Q: The target is a ComF family protein from Nevskiaceae.

Target sequence: MVDGWLDALFPAACAWCDAPGSDACPDCQAGLPWNDPACPGCARPQIHGERCGHCAAKPPAYDSAWTAFRLEVPVQQGIHRLKYQGRFIEAARLGRLLAPRLPSRPDLILPVPLHRWRLARRGYNQAGELARQLSRLTGIPSDPRAAVRHRPTPDQIGLSAVERRRNLRGAFLISRPLAGLHVALLDDVMTTGATLSELARACRAAGAARIEAWAVARTA

Starting minibinder: SSQEEIEEMFREAYRKLAKEYQEILDDYEKKKGKVSEKDKELFADASFAAADLLEQFEAMLNSDEPVDVEAAQMQVMDIVEALEFMEKLLQ

The two are predicted to dock like this:
Amino acid sequence: MVDGWLDALFPAACAWCDAPGSDACPDCQAGLPWNDPACPGCARPQIHGERCGHCAAKPPAYDSAWTAFRLEVPVQQGIHRLKYQGRFIEAARLGRLLAPRLPSRPDLILPVPLHRWRLARRGYNQAGELARQLSRLTGIPSDPRAAVRHRPTPDQIGLSAVERRRNLRGAFLISRPLAGLHVALLDDVMTTGATLSELARACRAAGAARIEAWAVARTA
Amino acid sequence: SSQEEIEEMFREAYRKLAKEYQEILDDYEKKKGKVSEKDKELFADASFAAADLLEQFEAMLNSDEPVDVEAAQMQVMDIVEALEFMEKLLQ
């Protein structure tokens, strides 16, 4: 009901060419940089969908990874808009593109929390808004408060890399039990996978049985 | 080569950003008596993020793999965002 009248006020238009009728018209959708085939372990683009040598040599902390896209034009612009401009419209567009292509049905979606300074700068967590849209479209619960980032204190300013590692107890704290759950961790972009691996380690320590890493796009 | 030139551009960007980070920390030390506790907390959070991003950028540039230009551009943008936020807190 609410979605129907919003659609009438804000009809779907192609995010790239502005043609009416869909979030990605057929011509633009055919040209989107879909990330398939890809490594199931880290989502790196692959000629075949086999686990890549990087994952064999240095497995990430999550059990599998998926992104809808490679990080290329025009997807870069959609992610930029999600971060800085039209949070509801852009998150809804990306959610509608991602939802039918999700690789599994986890028990819970956990968006990667922003650093406090970025939340203060941006006013919202873009991964959190995307997770909310995916939750509404799929019925999979999301919990934007399950994970928080460690907050350094002012007396820790200027510490060396070694001192920072010694003083941190981990990048993330999990504030709820995850015992036995299949969780999907969601971010907007996956680069090295380091952020998602750190969050996965925290979720594993909280009892998660299966952990997937999801993002809109991945770099090569 | 073109790839080698691109990588040297990013190494120069890294050196400039690392220097700017240290200059902002030095400026913080001079100005911290005028910075509110809330802003000190935000500065600390941004400074840890900037330091970690700089370490990740250095690791990317020292890797045996060719630098992925789009990943490096995003890294630079993330560092700049953190440094600009830190500077604004000291104005």

A: All structures and effects on binding discussed here are predicted by a model, not measured.

Q: The first trial is Phe43Tyr + Ala44Glu, in the binder's second helix. Both original residues rest against the target's Ile157, and Ala44 also meets its Pro152. What happens?

A: The modelled interaction is about the same, so the starting design remains the baseline. Tyr43 has no lasting contact and Glu44 only grazes the target. New contacts elsewhere, including a salt bridge from binder Asp45 to target Arg151, may compensate.

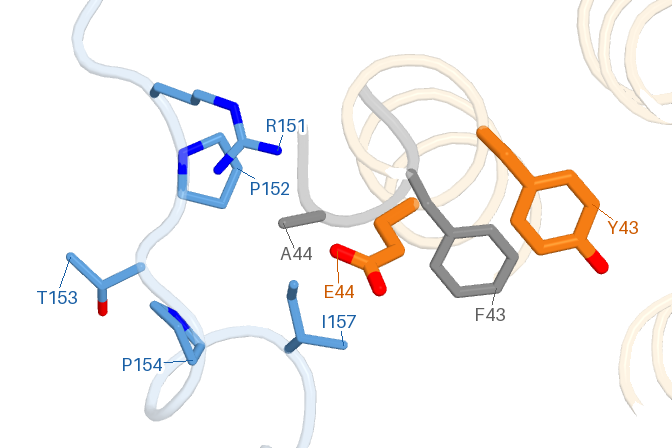
Phe43Tyr + Ala44Glu near target Arg151, Pro152 and Ile157, with old side chains gray, new ones orange and target residues blue. The close-ups each come from a single predicted structure, whose polar contacts are dashed; some don't hold up in repeat predictions, and the text doesn't count them.

Q: Glu55, on the same helix, forms salt bridges with target Arg164 and Arg165. What does Glu55Asp do?

A: The predicted effect is neutral, and the baseline stays. The shorter acid still reaches Arg164, which suggests that the bridge to Arg165 is dispensable.

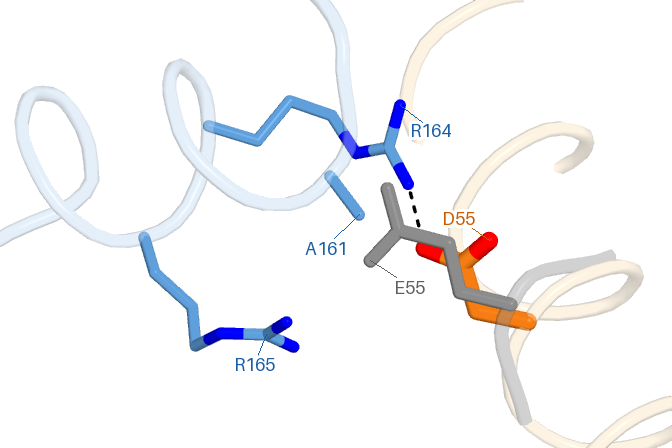
Glu55Asp beside target Arg164 and Arg165.

Q: What about Asp45Phe + Glu55Trp? Besides that arginine-binding glutamate, it replaces Asp45, which hydrogen-bonds to the backbone of target Arg116 and Trp117.

A: The modelled interaction gets far weaker, and the pair is dropped. The model cannot place the binder with confidence, so there are no new contacts to interpret. Bulky rings may fit these polar sites poorly, but neither substitution can be blamed individually.

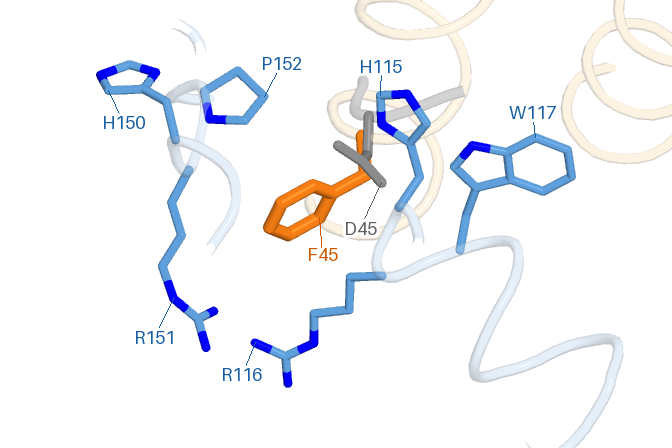
Asp45Phe with target Arg116, Trp117 and Pro152.

Q: Glu65, in a binder loop, hydrogen-bonds to target His54, while Phe85, in the third helix, lies against target Trp117 and Arg121. How does Glu65Gln + Phe85Trp fare?

A: It is less likely to bind, by the model, and is not kept. Trp85 has the same partners as before, but Gln65 lets go of His54. Either the lost bond or the larger ring could be responsible.

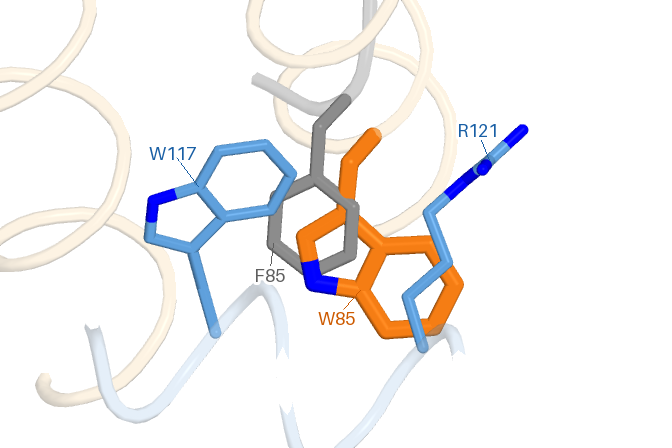
Phe85Trp next to target Trp117 and Arg121.

Q: Ala49, in the second helix, sits against target His115 and Trp117. What follows from Ala49Asp?

A: The predicted effect is positive, and this becomes the baseline. Asp49 keeps both neighbors, adds a hydrogen bond to Trp117 and forms a salt bridge with target Arg118. Binder Asp78 trades its own bridge to that arginine for a backbone hydrogen bond. The short acid probably satisfies polar groups that a methyl group could only touch.

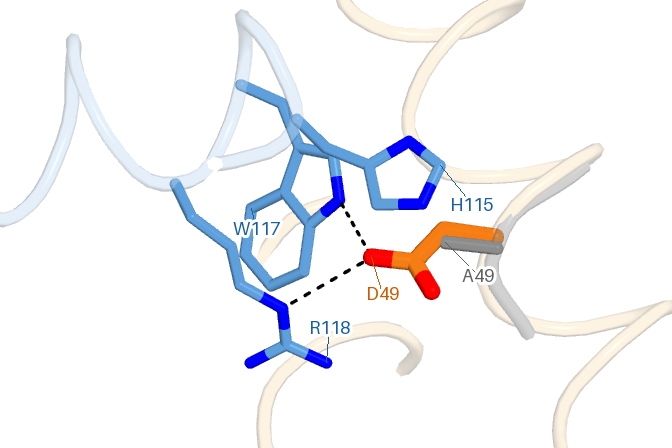
Ala49Asp among target His115, Trp117 and Arg118.

Q: The next trial is Glu55Lys + Glu81Arg. Glu55 pairs with target Arg164 and Arg165. Glu81, in the third helix, pairs with target Arg118, Arg121 and Arg122 and hydrogen-bonds to Tyr84. What is the result?

A: The modelled interaction gets weaker, so both glutamates stay. Lys55 puts a positive charge near Arg165, and Arg81 holds on to Tyr84 but loses the salt bridges. Both patches are rich in arginine and likely disfavor added positive charge, though the two effects cannot be separated.

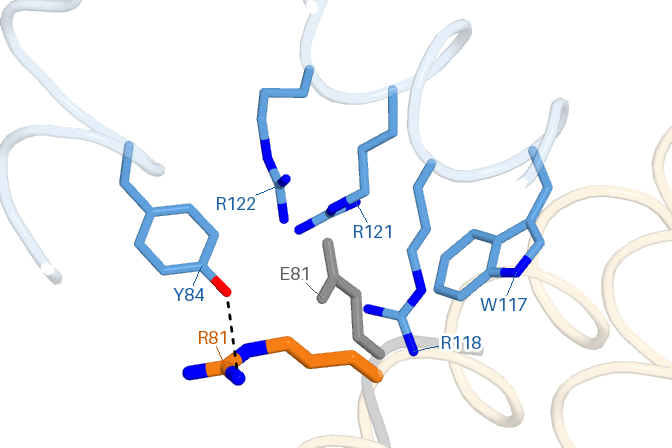
Glu81Arg with target Tyr84, Arg118, Arg121 and Arg122.

Q: And Ala44Gly, where the binder's methyl group meets target Pro152 and Ile157?

A: The predicted effect is negative, and alanine is retained. Gly44 hardly reaches Ile157, and binder Lys40 and Glu41 lose their packing against target Pro154. Since glutamate was tolerated here alongside Phe43Tyr despite little contact, glycine's tendency to loosen a helix may matter more than the missing methyl contacts.

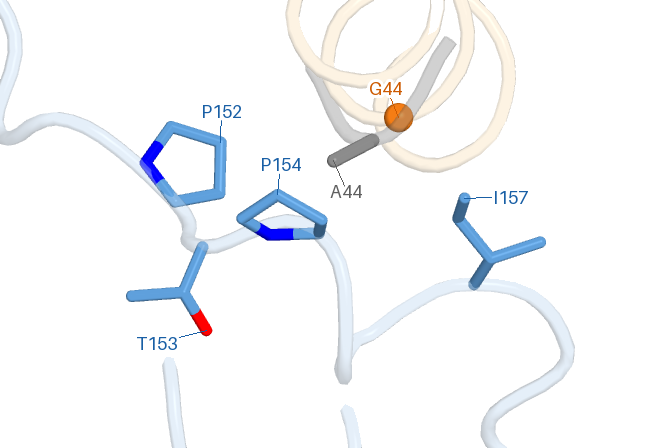
Ala44Gly near target Pro152, Pro154 and Ile157.

Q: Asp78, in the third helix, now has a backbone hydrogen bond with target Arg118. Does Asp78Asn change anything?

A: Predicted binding holds steady, and the baseline is unchanged. Asn78 makes the same bond, which apparently needs no negative charge. Binder Glu81 loses packing against target Trp117 and Arg121 at no evident cost.

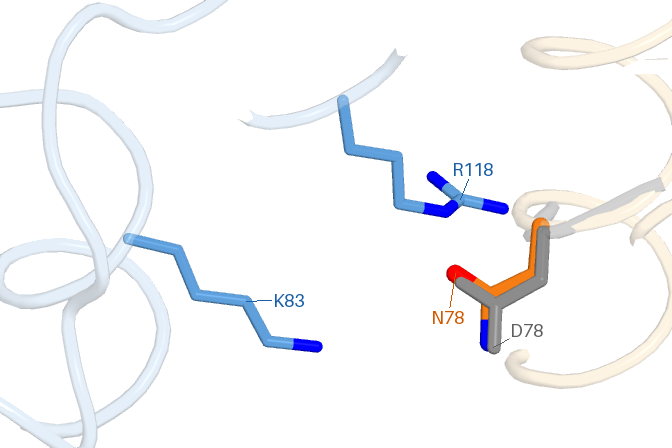
Asp78Asn beside target Lys83 and Arg118.

Q: In the second helix, Asp52 forms a salt bridge with target Arg164, and Leu53 just brushes target Arg118. What does Asp52Glu + Leu53Phe give?

A: A design less likely to bind, by the model, so it is set aside. Glu52 keeps the bridge and Phe53 presses against Arg118, but that arginine now pairs with binder Asp78 in place of Asp49. The ring may disturb the arrangement around Asp49, although the longer acid could also contribute.

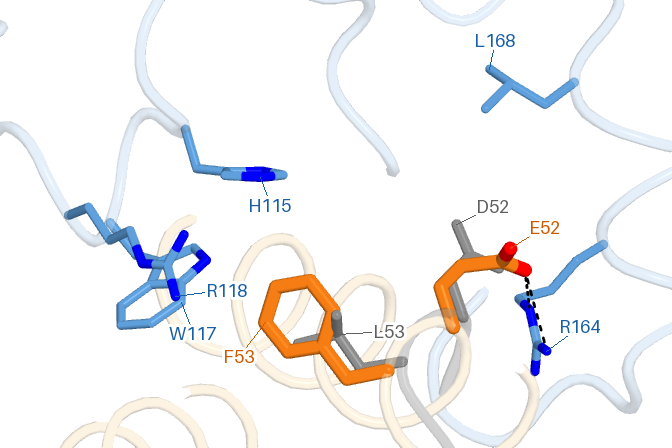
Asp52Glu + Leu53Phe with target Arg118 and Arg164.

Q: Phe48, also in the second helix, contacts target Pro152, Gln156, Arg164 and Leu168. How about Phe48Tyr?

A: The model sees little difference, and the substitution is not adopted. Tyr48 stays against Pro152 and Arg164, hinting that the contacts with Gln156 and Leu168 add little.

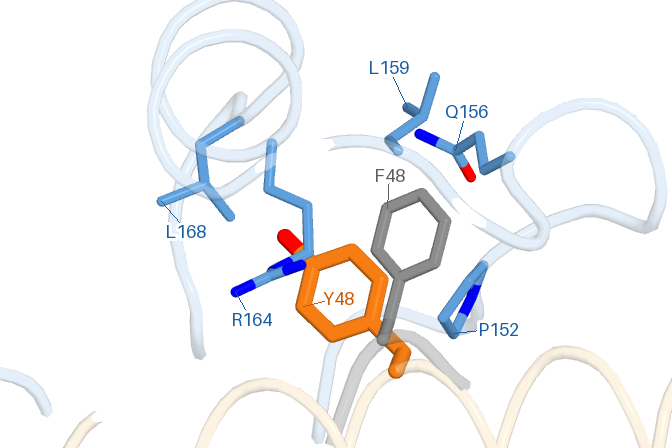
Phe48Tyr among target Pro152, Gln156, Arg164 and Leu168.

Q: Gln56, in the second helix, has no stable target contact, and Glu70, in the third, only skims target Leu71. What comes of Gln56Glu + Glu70Gln?

A: The modelled interaction gets stronger, and both substitutions join the baseline. Gln70 settles against Leu71 and hydrogen-bonds to its backbone and to target Gln76. An amide can donate hydrogen bonds where a carboxylate cannot, which may explain the gain. Glu56 still has no partner, but a longer-range effect of its charge remains possible.

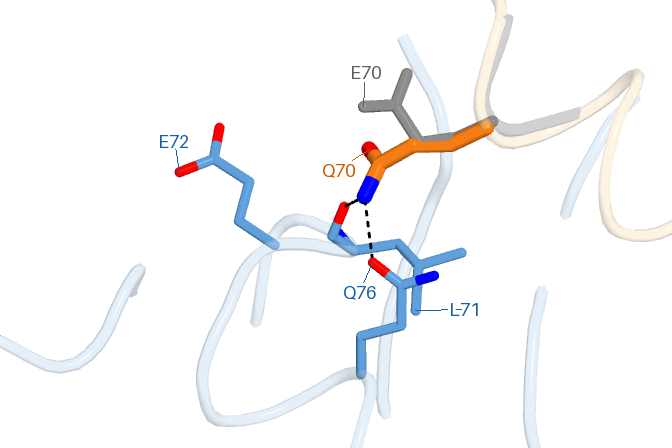
Glu70Gln near target Leu71 and Gln76.

Q: Glu41Ala + Gln70Glu replaces that amide, along with a second-helix glutamate that bridges to target Arg116 and touches Pro154. How does this trial go?

A: Its predicted effect is negative, leaving the baseline in place. Ala41 scarcely reaches either partner, while Glu70 touches target Gln76 without the amide's hydrogen bonds. Binder Asp49 also loses a hydrogen bond to target His115. Losses at both substituted sites plausibly contribute.

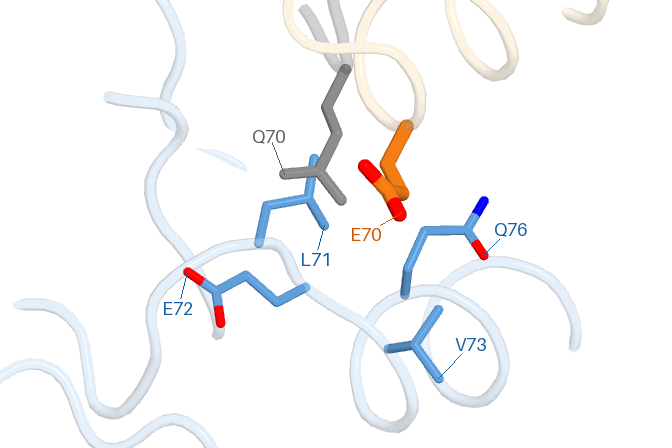
Gln70Glu near target Leu71, Glu72 and Gln76.

Q: Binder Asp45 lies against target Arg116 and Trp117 and bonds to their backbone. What happens with Asp45Ser?

A: The design is about as likely to bind, by the model, and Asp45 stays. Serine preserves the packing and backbone hydrogen bond at Trp117, though not at Arg116. A small polar side chain seems sufficient, consistent with the possibility that phenylalanine was too bulky.

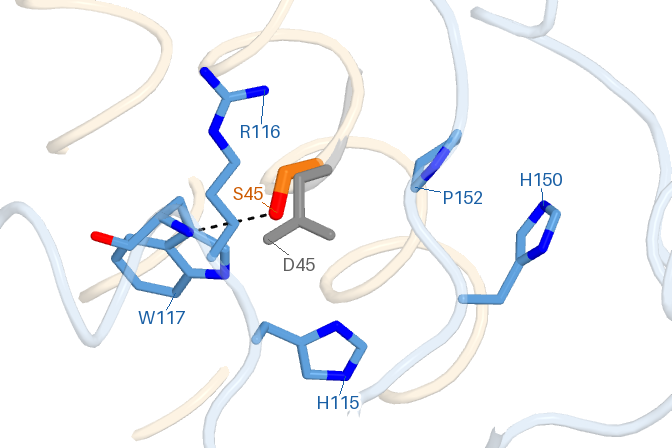
Asp45Ser beside target Arg116 and Trp117.

Q: What about Phe48Ala + Met74Ile? Phe48 still touches target Pro152, Gln156, Arg164 and Leu168, and Met74, in the third helix, rests on target Val189.

A: The modelled interaction gets stronger, making this the baseline. Ala48 keeps Pro152 and Arg164 and gains a backbone hydrogen bond with the latter, while Ile74 makes only glancing contacts. Binder Ala44 now reaches target Thr153, and binder Gln70 reaches target Thr219. Some polar contacts disappear, including binder Glu55 with Arg164 and Gln70 with target Gln76. Less bulk may let the helices seat better, but the contacts do not clearly explain the gain, and neither substitution is tested alone.

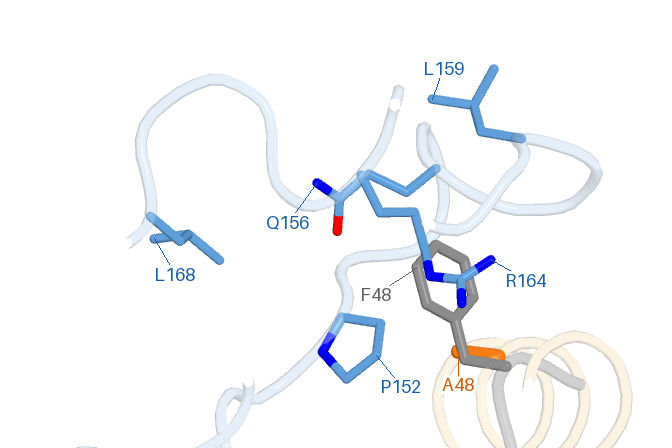
Phe48Ala with target Pro152, Gln156, Arg164 and Leu168.

Q: In this baseline, binder Glu81 hydrogen-bonds to target Tyr84 and forms a salt bridge with target Arg118. What does Glu81Tyr do?

A: The predicted effect is negative, so glutamate remains. Tyr81 leans on target Tyr84 and Arg121 but makes neither polar interaction. Together with the earlier trial containing arginine here, this suggests that the site prefers an acid.

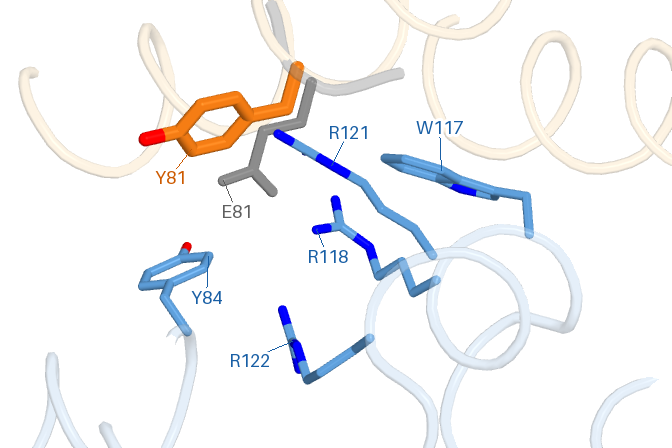
Glu81Tyr among target Tyr84, Arg118 and Arg121.

Q: Which design is best overall?

A: The one carrying Phe48Ala + Ala49Asp + Gln56Glu + Glu70Gln + Met74Ile. By the model, it is far more likely to bind than the starting design, and its interface is predicted with confidence.

Final sequence: SSQEEIEEMFREAYRKLAKEYQEILDDYEKKKGKVSEKDKELFADASADAADLLEEFEAMLNSDEPVDVQAAQIQVMDIVEALEFMEKLLQ

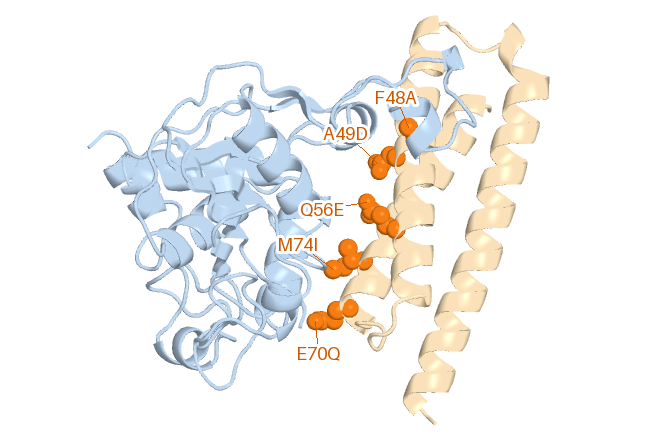
The whole final complex, with the target pale blue, the binder pale orange and side chains that differ from the start as orange spheres.

Q: What does this target want from a binder?

A: The predictions favor acids facing its arginines. Binder Asp49 has the clearest support, engaging target His115, Trp117 and Arg118, along with binder Glu81, which meets target Tyr84 and Arg118. Binder Glu41 pairs with target Arg116, and binder Asp52 with target Arg164 and Arg165, though those acids were changed only in paired trials.

Along the binder's second helix, the predictions favor compact side chains: alanine at 44 and, together with Ile74, at 48, both against target Pro152, and aspartate or serine at 45 to bond with the target backbone. On the third helix, they favor an amide at 70 for the backbone of target Leu71, while binder Phe85 covers target Trp117 and Arg121.

They disfavor glycine at 44 and tyrosine at 81. From paired trials, they also argue against positive charges at 55 and 81, extra bulk at 52 and 53, Gln65 with Trp85, and above all large aromatic rings at 45 and 55 together.